The binding site on 50S ribosomal protein L1 from the DPANN group of archaea poses a problem of mixed chemistry. Glycine, alanine, proline and methionine offer nonpolar surface, but serines, a glutamine and lysines lie among them. A binder must cover the first set without leaving the polar groups of the second stranded.

Target sequence: MNKENFLAALRKLRENSKKRKFDQTVDIIINLKDVDKKNSFDTYLTLPHSIGKTVKICALVDSEYEKQAKSLADKVITKEMLGKLEAKEISKLASEYDIFIAQSSLMGQTATVFGKILGSLGKMPNPKTGGVLMPGVEMKDSVDKFRKNMRVRNRNETIIKVSFGKESFDDNMLAENANAVYENILNVLPNGEGSIKNIIIKFTMSKPVKIGKGGGEDAERKQG

Starting binder, a 64-residue miniprotein: SMERLFAKEVFKGVRGLGLSRDQIRIMLRYVLKYTPNVSPEEHKELIREYAPDPEIEEVYEELQ

Structure prediction before any mutation:
């Protein structure tokens, strides 16, 4: 598999797809073979392009940065707000938002307010992944990185399904994302390509397209 | 080091907050998780400088 195979499959997918009033998600489905059912993986990928569906990001910042943070994150908690949160509200925020980022100056308070709940959920701001904004670090860079991060794991032990963009995206961007998913999955499989039965792409409401040697073929024609 | 700077920022942020023992434990576990290359001696120096509190140092020892 390479980028050209994905480009050909995307062109076929667009030919087979009806125009919808909403922007469809594009999914890649990797069916596995000869994989031990006890073997599973759960990993994170950073794709070269945004997938159009963003993780929900909550940013903890000093109040002087509130307006800047509101243009970048989905929720902003200022230092003043952090001191006033009730336990019920803390629980709601912890469940609603996927990623928490914080200015380093707020991490002491963040740890005391959110540490129990976010620690148990694995959502505490992580200084190693850019979740803690140290002095001199731009918030935009951290937010942009997290918007591209996605979780990939086995489903039903033999199927991997990953959303890699939107129908409205440029085909080169989509193909680069699909190829990045493929390459990363290949690296964690026990037999590399030998562990892969087939690869399918589809829009939410389209016929799937199976990816083969000659490029994008209609999966219907090969199912016989 | 970045780990030392991170620990420093966390301890600065809790100074004077009157944390409960459970809150101290949660905060210290978070610091320890992300500063594996900072020695116990260096952690204690940072506590004494940025968040001087006998209870914080006591809980730190418990977590060792």
């Amino acid at each position: 598999m390479n980028k050209e195979n994905f480009l050909a499959a995307l062109r076929k997918l667009r030919e087979n797809s009806k125009k919808r009033k909403f922007d469809q998600t594009v999914d890649i489905i990797i069916n596995l073979k000869d994989v031990d059912k006890k073997n599973s993986f759960d990993t994170y990928l950073t794709l070269p392009h945004s997938i159009g569906k963003t993780v929900k990001i909550c940013a903890l910042v000093d109040s002087e940065y509130e307006k800047q943070a509101k243009s970048l994150a989905d929720k902003v908690i200022t230092k003043e707000m952090l001191g006033k949160l009730e336990a019920k509200e803390i629980s709601k925020l912890a469940s609603e938002y996927d990623i928490f980022i914080a200015q380093s100056s707020l991490m002491g308070q963040t740890a005391t307010v959110f540490g129990k709940i976010l620690g148990s959920l694995g959502k505490m701001p992580n200084p190693k992944t850019g979740g803690v904004l140290m002095p001199g670090v731009e918030m935009k860079d951290s937010v942009d990185k997290f918007r591209k991060n996605m979780r990939v794991r086995n489903r039903n032990e033999t199927i991997i399904k990953v959303s890699f963009g939107k129908e409205s995206f440029d085909d080169n961007m989509l193909a680069e994302n699909a190829n990045a998913v493929y390459e990363n999955i290949l690296n964690v499989l026990p037999n590399g390509e030998g562990s892969i039965k087939n690869i399918i792409i589809k829009f939410t409401m389209s016929k799937p397209v199976k990816i083969g040697k000659g490029g994008g073929e209609d999966a219907e024609r090969k199912q016989g | 080091s970045m780990e030392r700077l991170f620990a420093k920022e966390v301890f600065k942020g809790v100074r004077g907050l009157g944390l409960s023992r459970d809150q101290i434990r949660i905060m210290l576990r978070y610091v320890l998780k992300y500063t594996p290359n900072v020695s116990p001696e260096e952690h204690k120096e940072l506590i004494r400088e940025y968040a001087p509190d006998p209870e914080i140092e006591e809980v730190y020892e418990e977590l060792q």

The site comprises a helical stretch from target S104 to K116 and a mostly looped region from M124 to P135. The binder meets it with helix 1, helix 2 and the loop between them. Every verdict on binding comes from a predicted score for the interface, and the structures too are computed rather than measured. Each round swaps binder residues in the best design so far, called the reference.

## Round 1: positions 30 and 37

The swaps are Y30->V and N37->D. In helix 2, Y30 touches target M107, A111 and M124 and hydrogen-bonds to the P125 backbone, while loop residue N37 has no lasting contact.

Predicted binding is improved, and both swaps enter the reference. V30 retains only A111 and M124, but binder M2 reaches target P127 and K128, and binder E3 forms a salt bridge with K128. A smaller side chain may let the helices settle differently, though neither swap is tested alone.

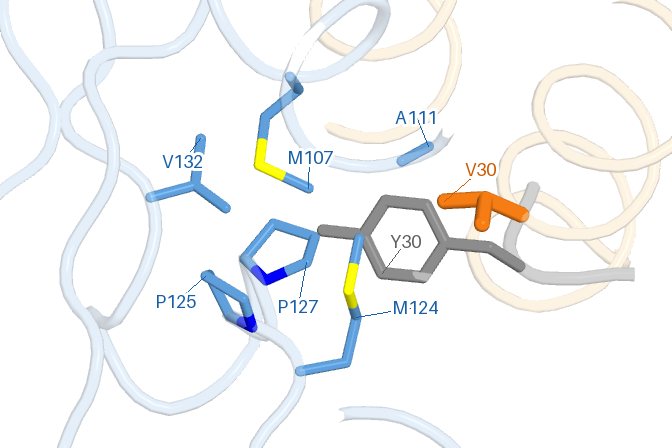
Y30->V near target M107, A111, M124 and P125, with the old side chain gray, the new one orange and target residues blue. Throughout, dashed lines are the polar contacts of just the one model drawn; the text follows the consensus of the predictions, so the two can differ.

## Round 2: positions 2 and 13

Helix 1 receives M2->W and G13->K. M2 lies against target P127 and K128, and G13 only grazes S105 and Q109.

The variant is far inferior by the score and is dropped. The model cannot place it reliably on the target. Both swaps add bulk at the interface, so crowding by either is plausible.

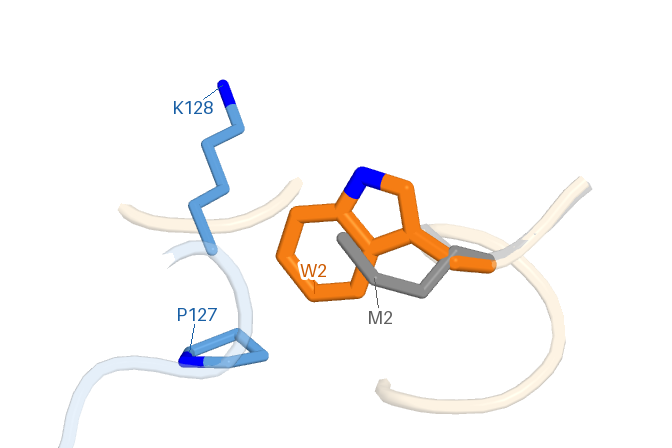
M2->W beside target P127 and K128, with the variant laid onto the earlier design's pose.

## Round 3: position 9

E9->P replaces a helix 1 glutamate that rests against target S104 and hydrogen-bonds to it.

Predicted affinity falls steeply, so E9 stays. Proline touches S104 and M107 without the hydrogen bond. Despite some new contacts elsewhere, the E3 salt bridge goes, and binder L5 and F6 lose target M134 and V132, respectively. Lacking a backbone NH, proline probably distorts the helix that aligns these residues.

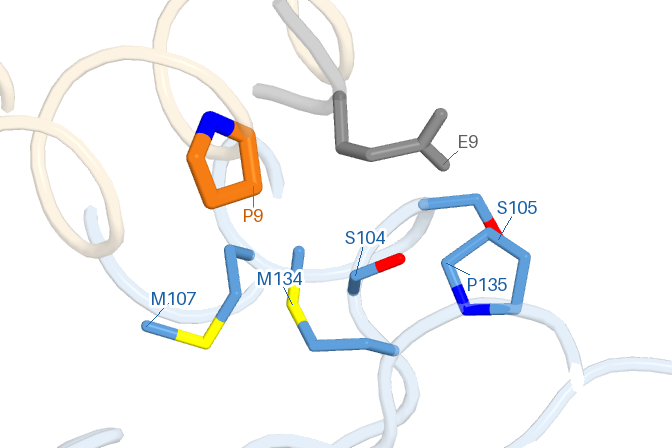
E9->P near target S104, M107 and M134.

## Round 4: position 26

I26->V shortens a helix 2 side chain that covers target G115 and K116.

The calculation disfavors the swap, and I26 is retained. Valine reaches the same partners, but binder M2 loses P127 and K128, and binder Y34 loses a hydrogen bond to the M124 backbone. Because target G115 has no side chain, the binder must fill the space above it, which isoleucine's extra carbon may do better.

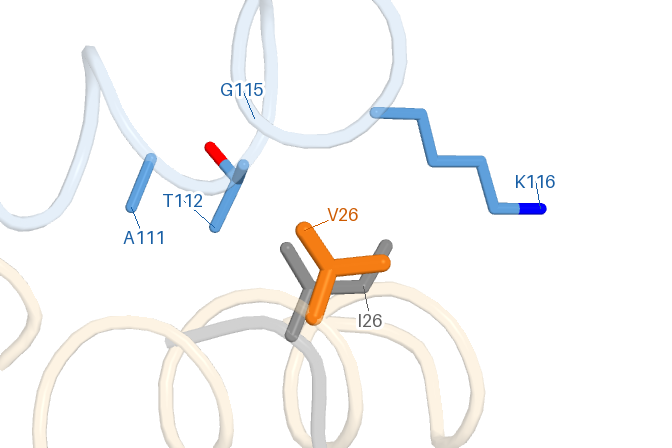
I26->V facing target G115 and K116.

## Round 5: positions 6 and 19

This round combines F6->Y with L19->V. From helix 1, F6 contacts target M107, P127 and V132, while loop residue L19 meets T112.

The predicted effect is negative, and neither swap is kept. Both new residues preserve their partners, although binder Y34 loses P125 and its bond to M124. A hydroxyl in nonpolar surroundings could be costly, as could thinner coverage of T112, and the pairing cannot distinguish them.

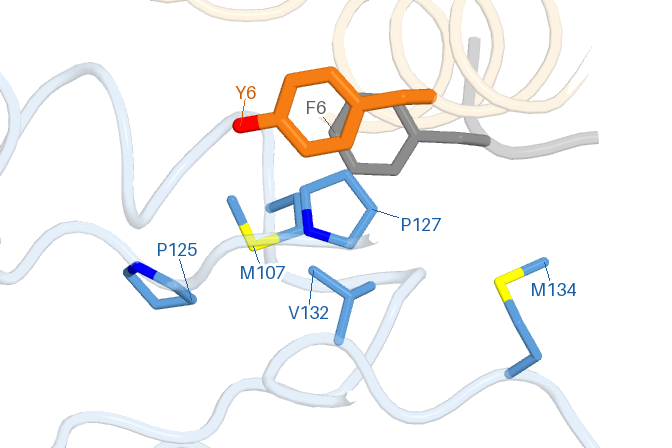
F6->Y among target M107, P127 and V132.

## Round 6: position 23

Q23->F puts an aromatic ring in helix 2, where glutamine leans on target T112.

Predicted binding is sharply reduced, leaving the reference as it is. No dependable bound arrangement emerges. A rigid ring may not fit where a flexible, polar side chain does.

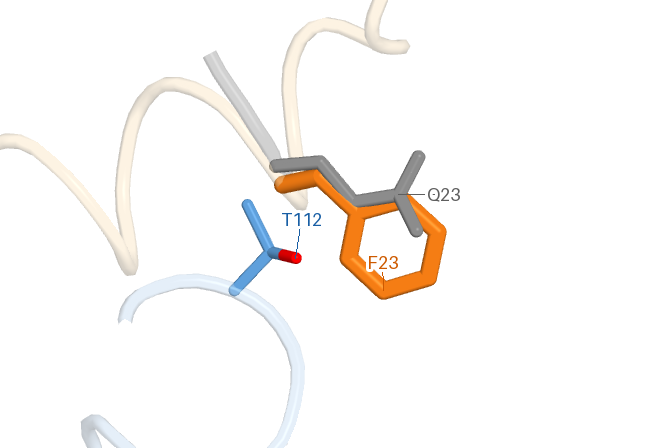
Q23->F next to target T112.

## Round 7: position 17

L17->I changes the branching of a loop residue that touches target Q109.

Predicted binding is essentially unchanged, and L17 remains. Isoleucine also meets Q109, suggesting that this contact tolerates either shape of aliphatic side chain.

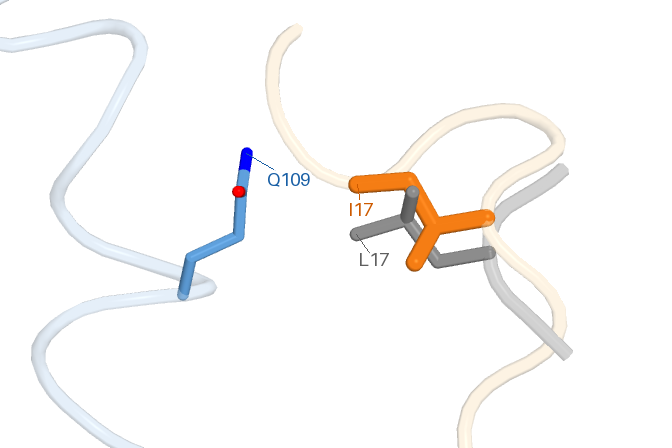
L17->I beside target Q109.

## Round 8: position 18

G18->K adds a charged side chain at a loop position with no persistent target contact.

The variant is superior by the score and becomes the reference. K18 makes no persistent contact either, and the only other change is that binder Y34 no longer rests on target M124. The contacts do not explain the gain, although replacing glycine might restrain the loop.

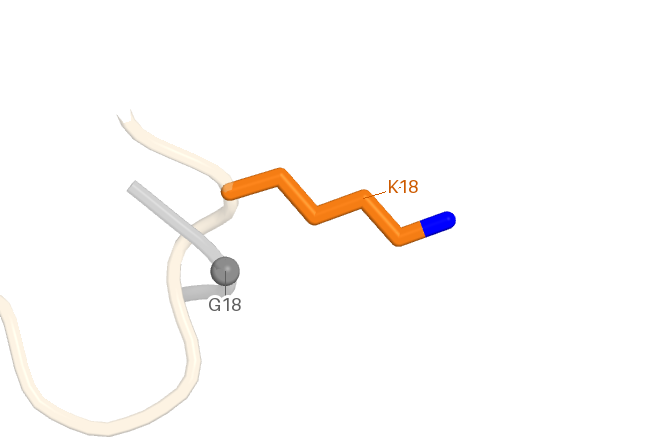
G18->K, with no target residue close enough to be drawn.

## Round 9: positions 19 and 34

Here L19->V accompanies Y34->W. L19 touches target T112, while Y34, in helix 2, lies along P125, N126 and P127 and hydrogen-bonds to the M124 backbone.

Predicted affinity falls, and the pair is discarded. V19 still meets T112. W34 trades P125 and the hydrogen bond for contact with K128, whose salt bridge to binder E3 disappears. The larger ring may be responsible, but valine, shared with round 5, is also suspect.

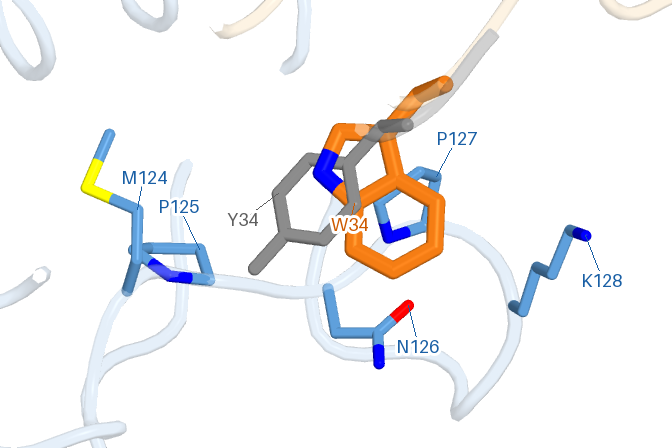
Y34->W along target M124, P125, N126, P127 and K128.

## Round 10: positions 6 and 17

F6->M is paired with L17->H. F6 spans target M107, P127 and V132, and L17 sits against Q109.

The calculation strongly disfavors the combination, so the reference stands. H17 still touches Q109, but M6 holds only P127, and binder Y34 loses P125 and its bond to M124. Poorer filling of the nonpolar patch is a likely cause, although the more polar histidine may contribute.

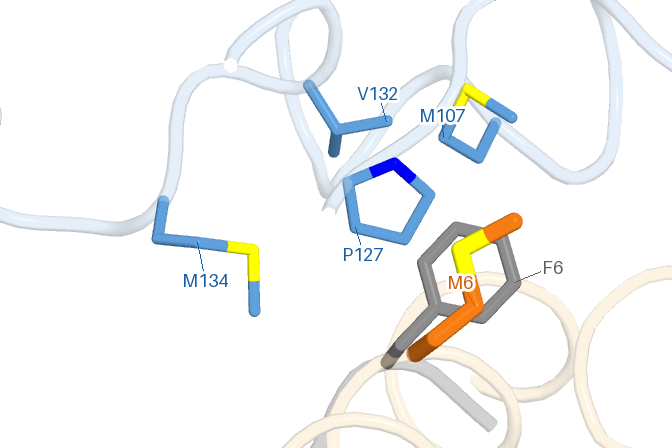
F6->M near target M107, P127, V132 and M134.

## Round 11: position 19

L19->F enlarges the loop side chain that contacts target T112.

The predicted effect is positive, and F19 joins the reference. It keeps T112, while the backbone of binder G13 gains a hydrogen bond to Q109 and binder M27 reaches G108. The ring may seat the loop more snugly against the target helix, an idea consistent with the setbacks of both variants carrying the smaller valine.

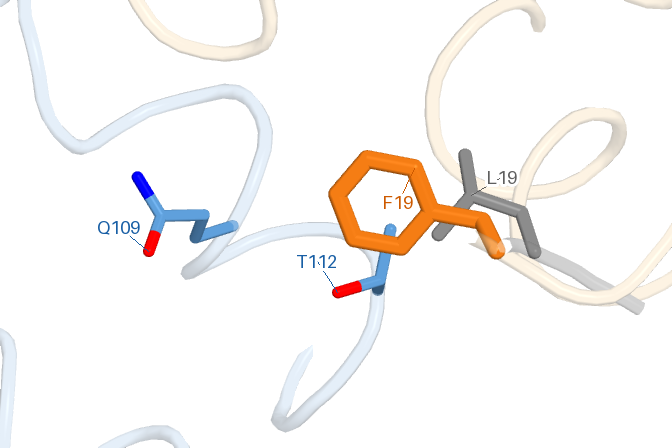
L19->F near target Q109 and T112.

## Round 12: position 6

F6->W enlarges a ring that now touches target M107, P127, V132 and M134.

Predicted binding is greatly reduced, so F6 stays. Tryptophan keeps all but M134, and binder E9 and F19 gain contacts, yet binder Y34 loses its hold on P125 and its backbone hydrogen bonds. The indole is probably too large to fit without displacing neighbors.

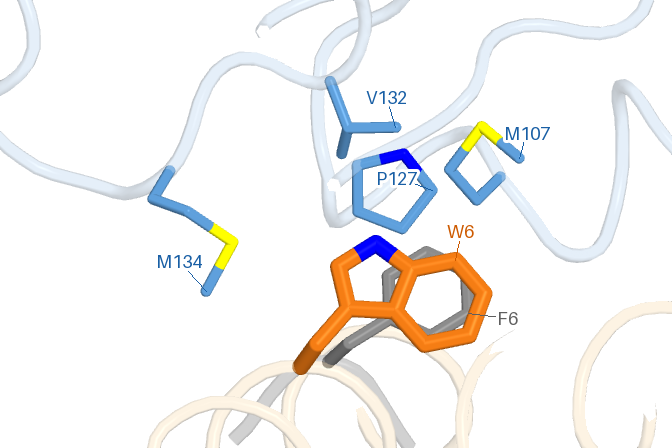
F6->W among target M107, P127, V132 and M134.

## Round 13: position 2

M2->F makes the start of helix 1 aromatic, where methionine currently touches target M134.

The score is about level, and M2 is kept. F2 adds P127, but binder M27 loses A111 and binder Y34 loses its bond to P125. These changes may offset each other.

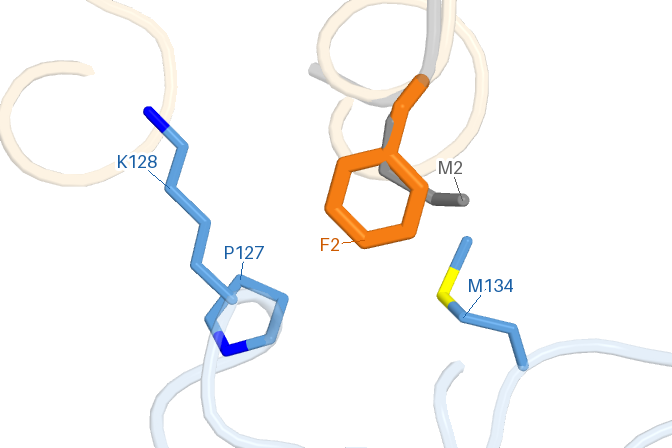
M2->F near target P127, K128 and M134.

## Round 14: position 34

Y34->F removes the hydroxyl from a residue that hydrogen-bonds to the target backbone at M124 and P125 and lies along P125, N126 and P127.

Predicted affinity hardly moves, and Y34 remains. Phenylalanine makes no such bonds but covers M124 through P127. The ring seems to supply most of the benefit, perhaps because hydrogen bonds here merely replace those made with water.

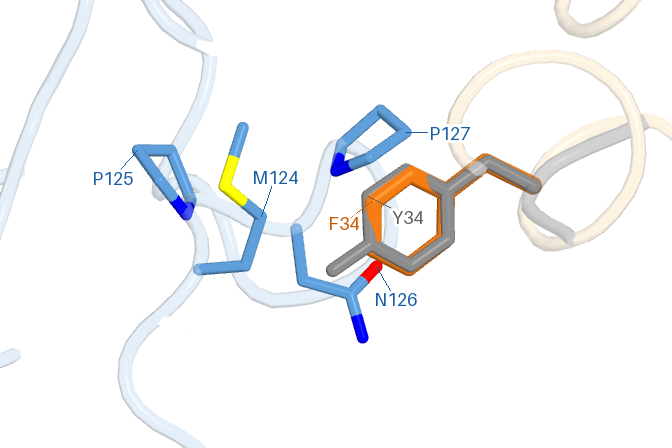
Y34->F along target M124, P125, N126 and P127.

## Round 15: position 6

F6->I substitutes a branched aliphatic group for the ring contacting target M107, P127, V132 and M134.

The predicted effect is strongly negative, and the swap is rejected. Isoleucine keeps P127 and M134 but misses M107 and V132. Hydrophobicity alone appears insufficient without the reach and flat shape of phenylalanine.

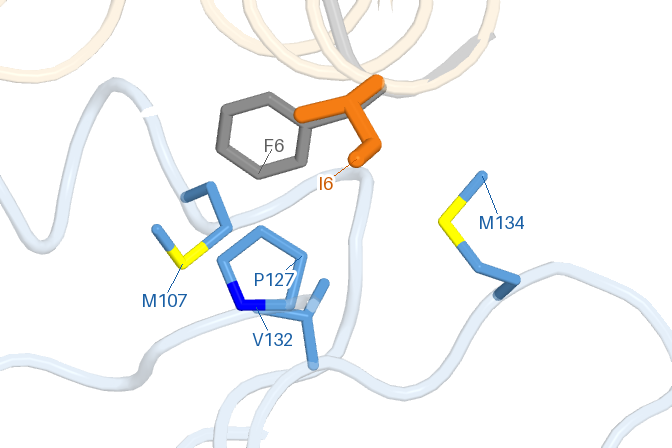
F6->I near target M107, P127, V132 and M134.

## What the predictions favor

The best design is the reference from round 11, carrying G18->K, L19->F, Y30->V and N37->D. It is far superior to the start by the score, and its interface is modelled with confidence.

Final sequence: SMERLFAKEVFKGVRGLKFSRDQIRIMLRVVLKYTPDVSPEEHKELIREYAPDPEIEEVYEELQ

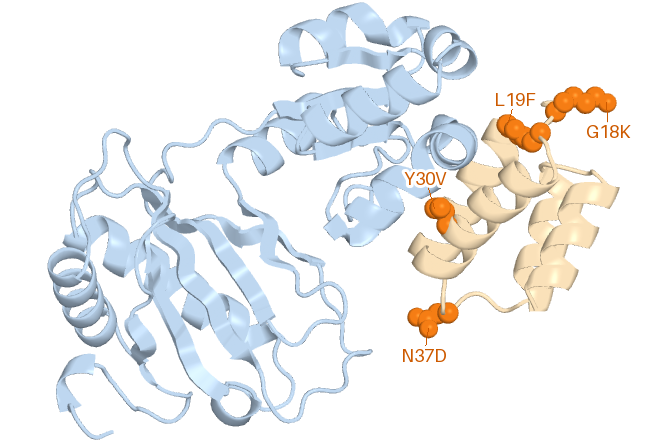
The whole final complex, with the target pale blue, the binder pale orange and side chains that differ from the start as orange spheres.

The predictions favor a closely fitted nonpolar center. Binder position 6 wants phenylalanine against target M107, P127, V132 and M134, since every variant altering it loses ground. Phenylalanine is also favored at 19, over T112, and isoleucine is preferred to valine at 26, over G115 and K116. Valine suits 30, facing A111 and M124, although it is introduced only alongside D37.

There is more latitude at 34, where tyrosine or phenylalanine covers the target loop. Position 17 accepts leucine or isoleucine, and position 2 methionine or phenylalanine. Lysine is favored at 18 despite making no lasting contact.

Polar contacts complete the modelled interface: binder E9 and the G13 backbone hydrogen-bond to target S104 and Q109, while binder E3 and D22 pair with target K128 and K116. The calculations argue against proline at 9, phenylalanine at 23, and tryptophan or isoleucine at 6. With less certainty, because they appear only in pairs, they also discourage W2, Y6, M6, K13, H17, V19 and W34 in the binder.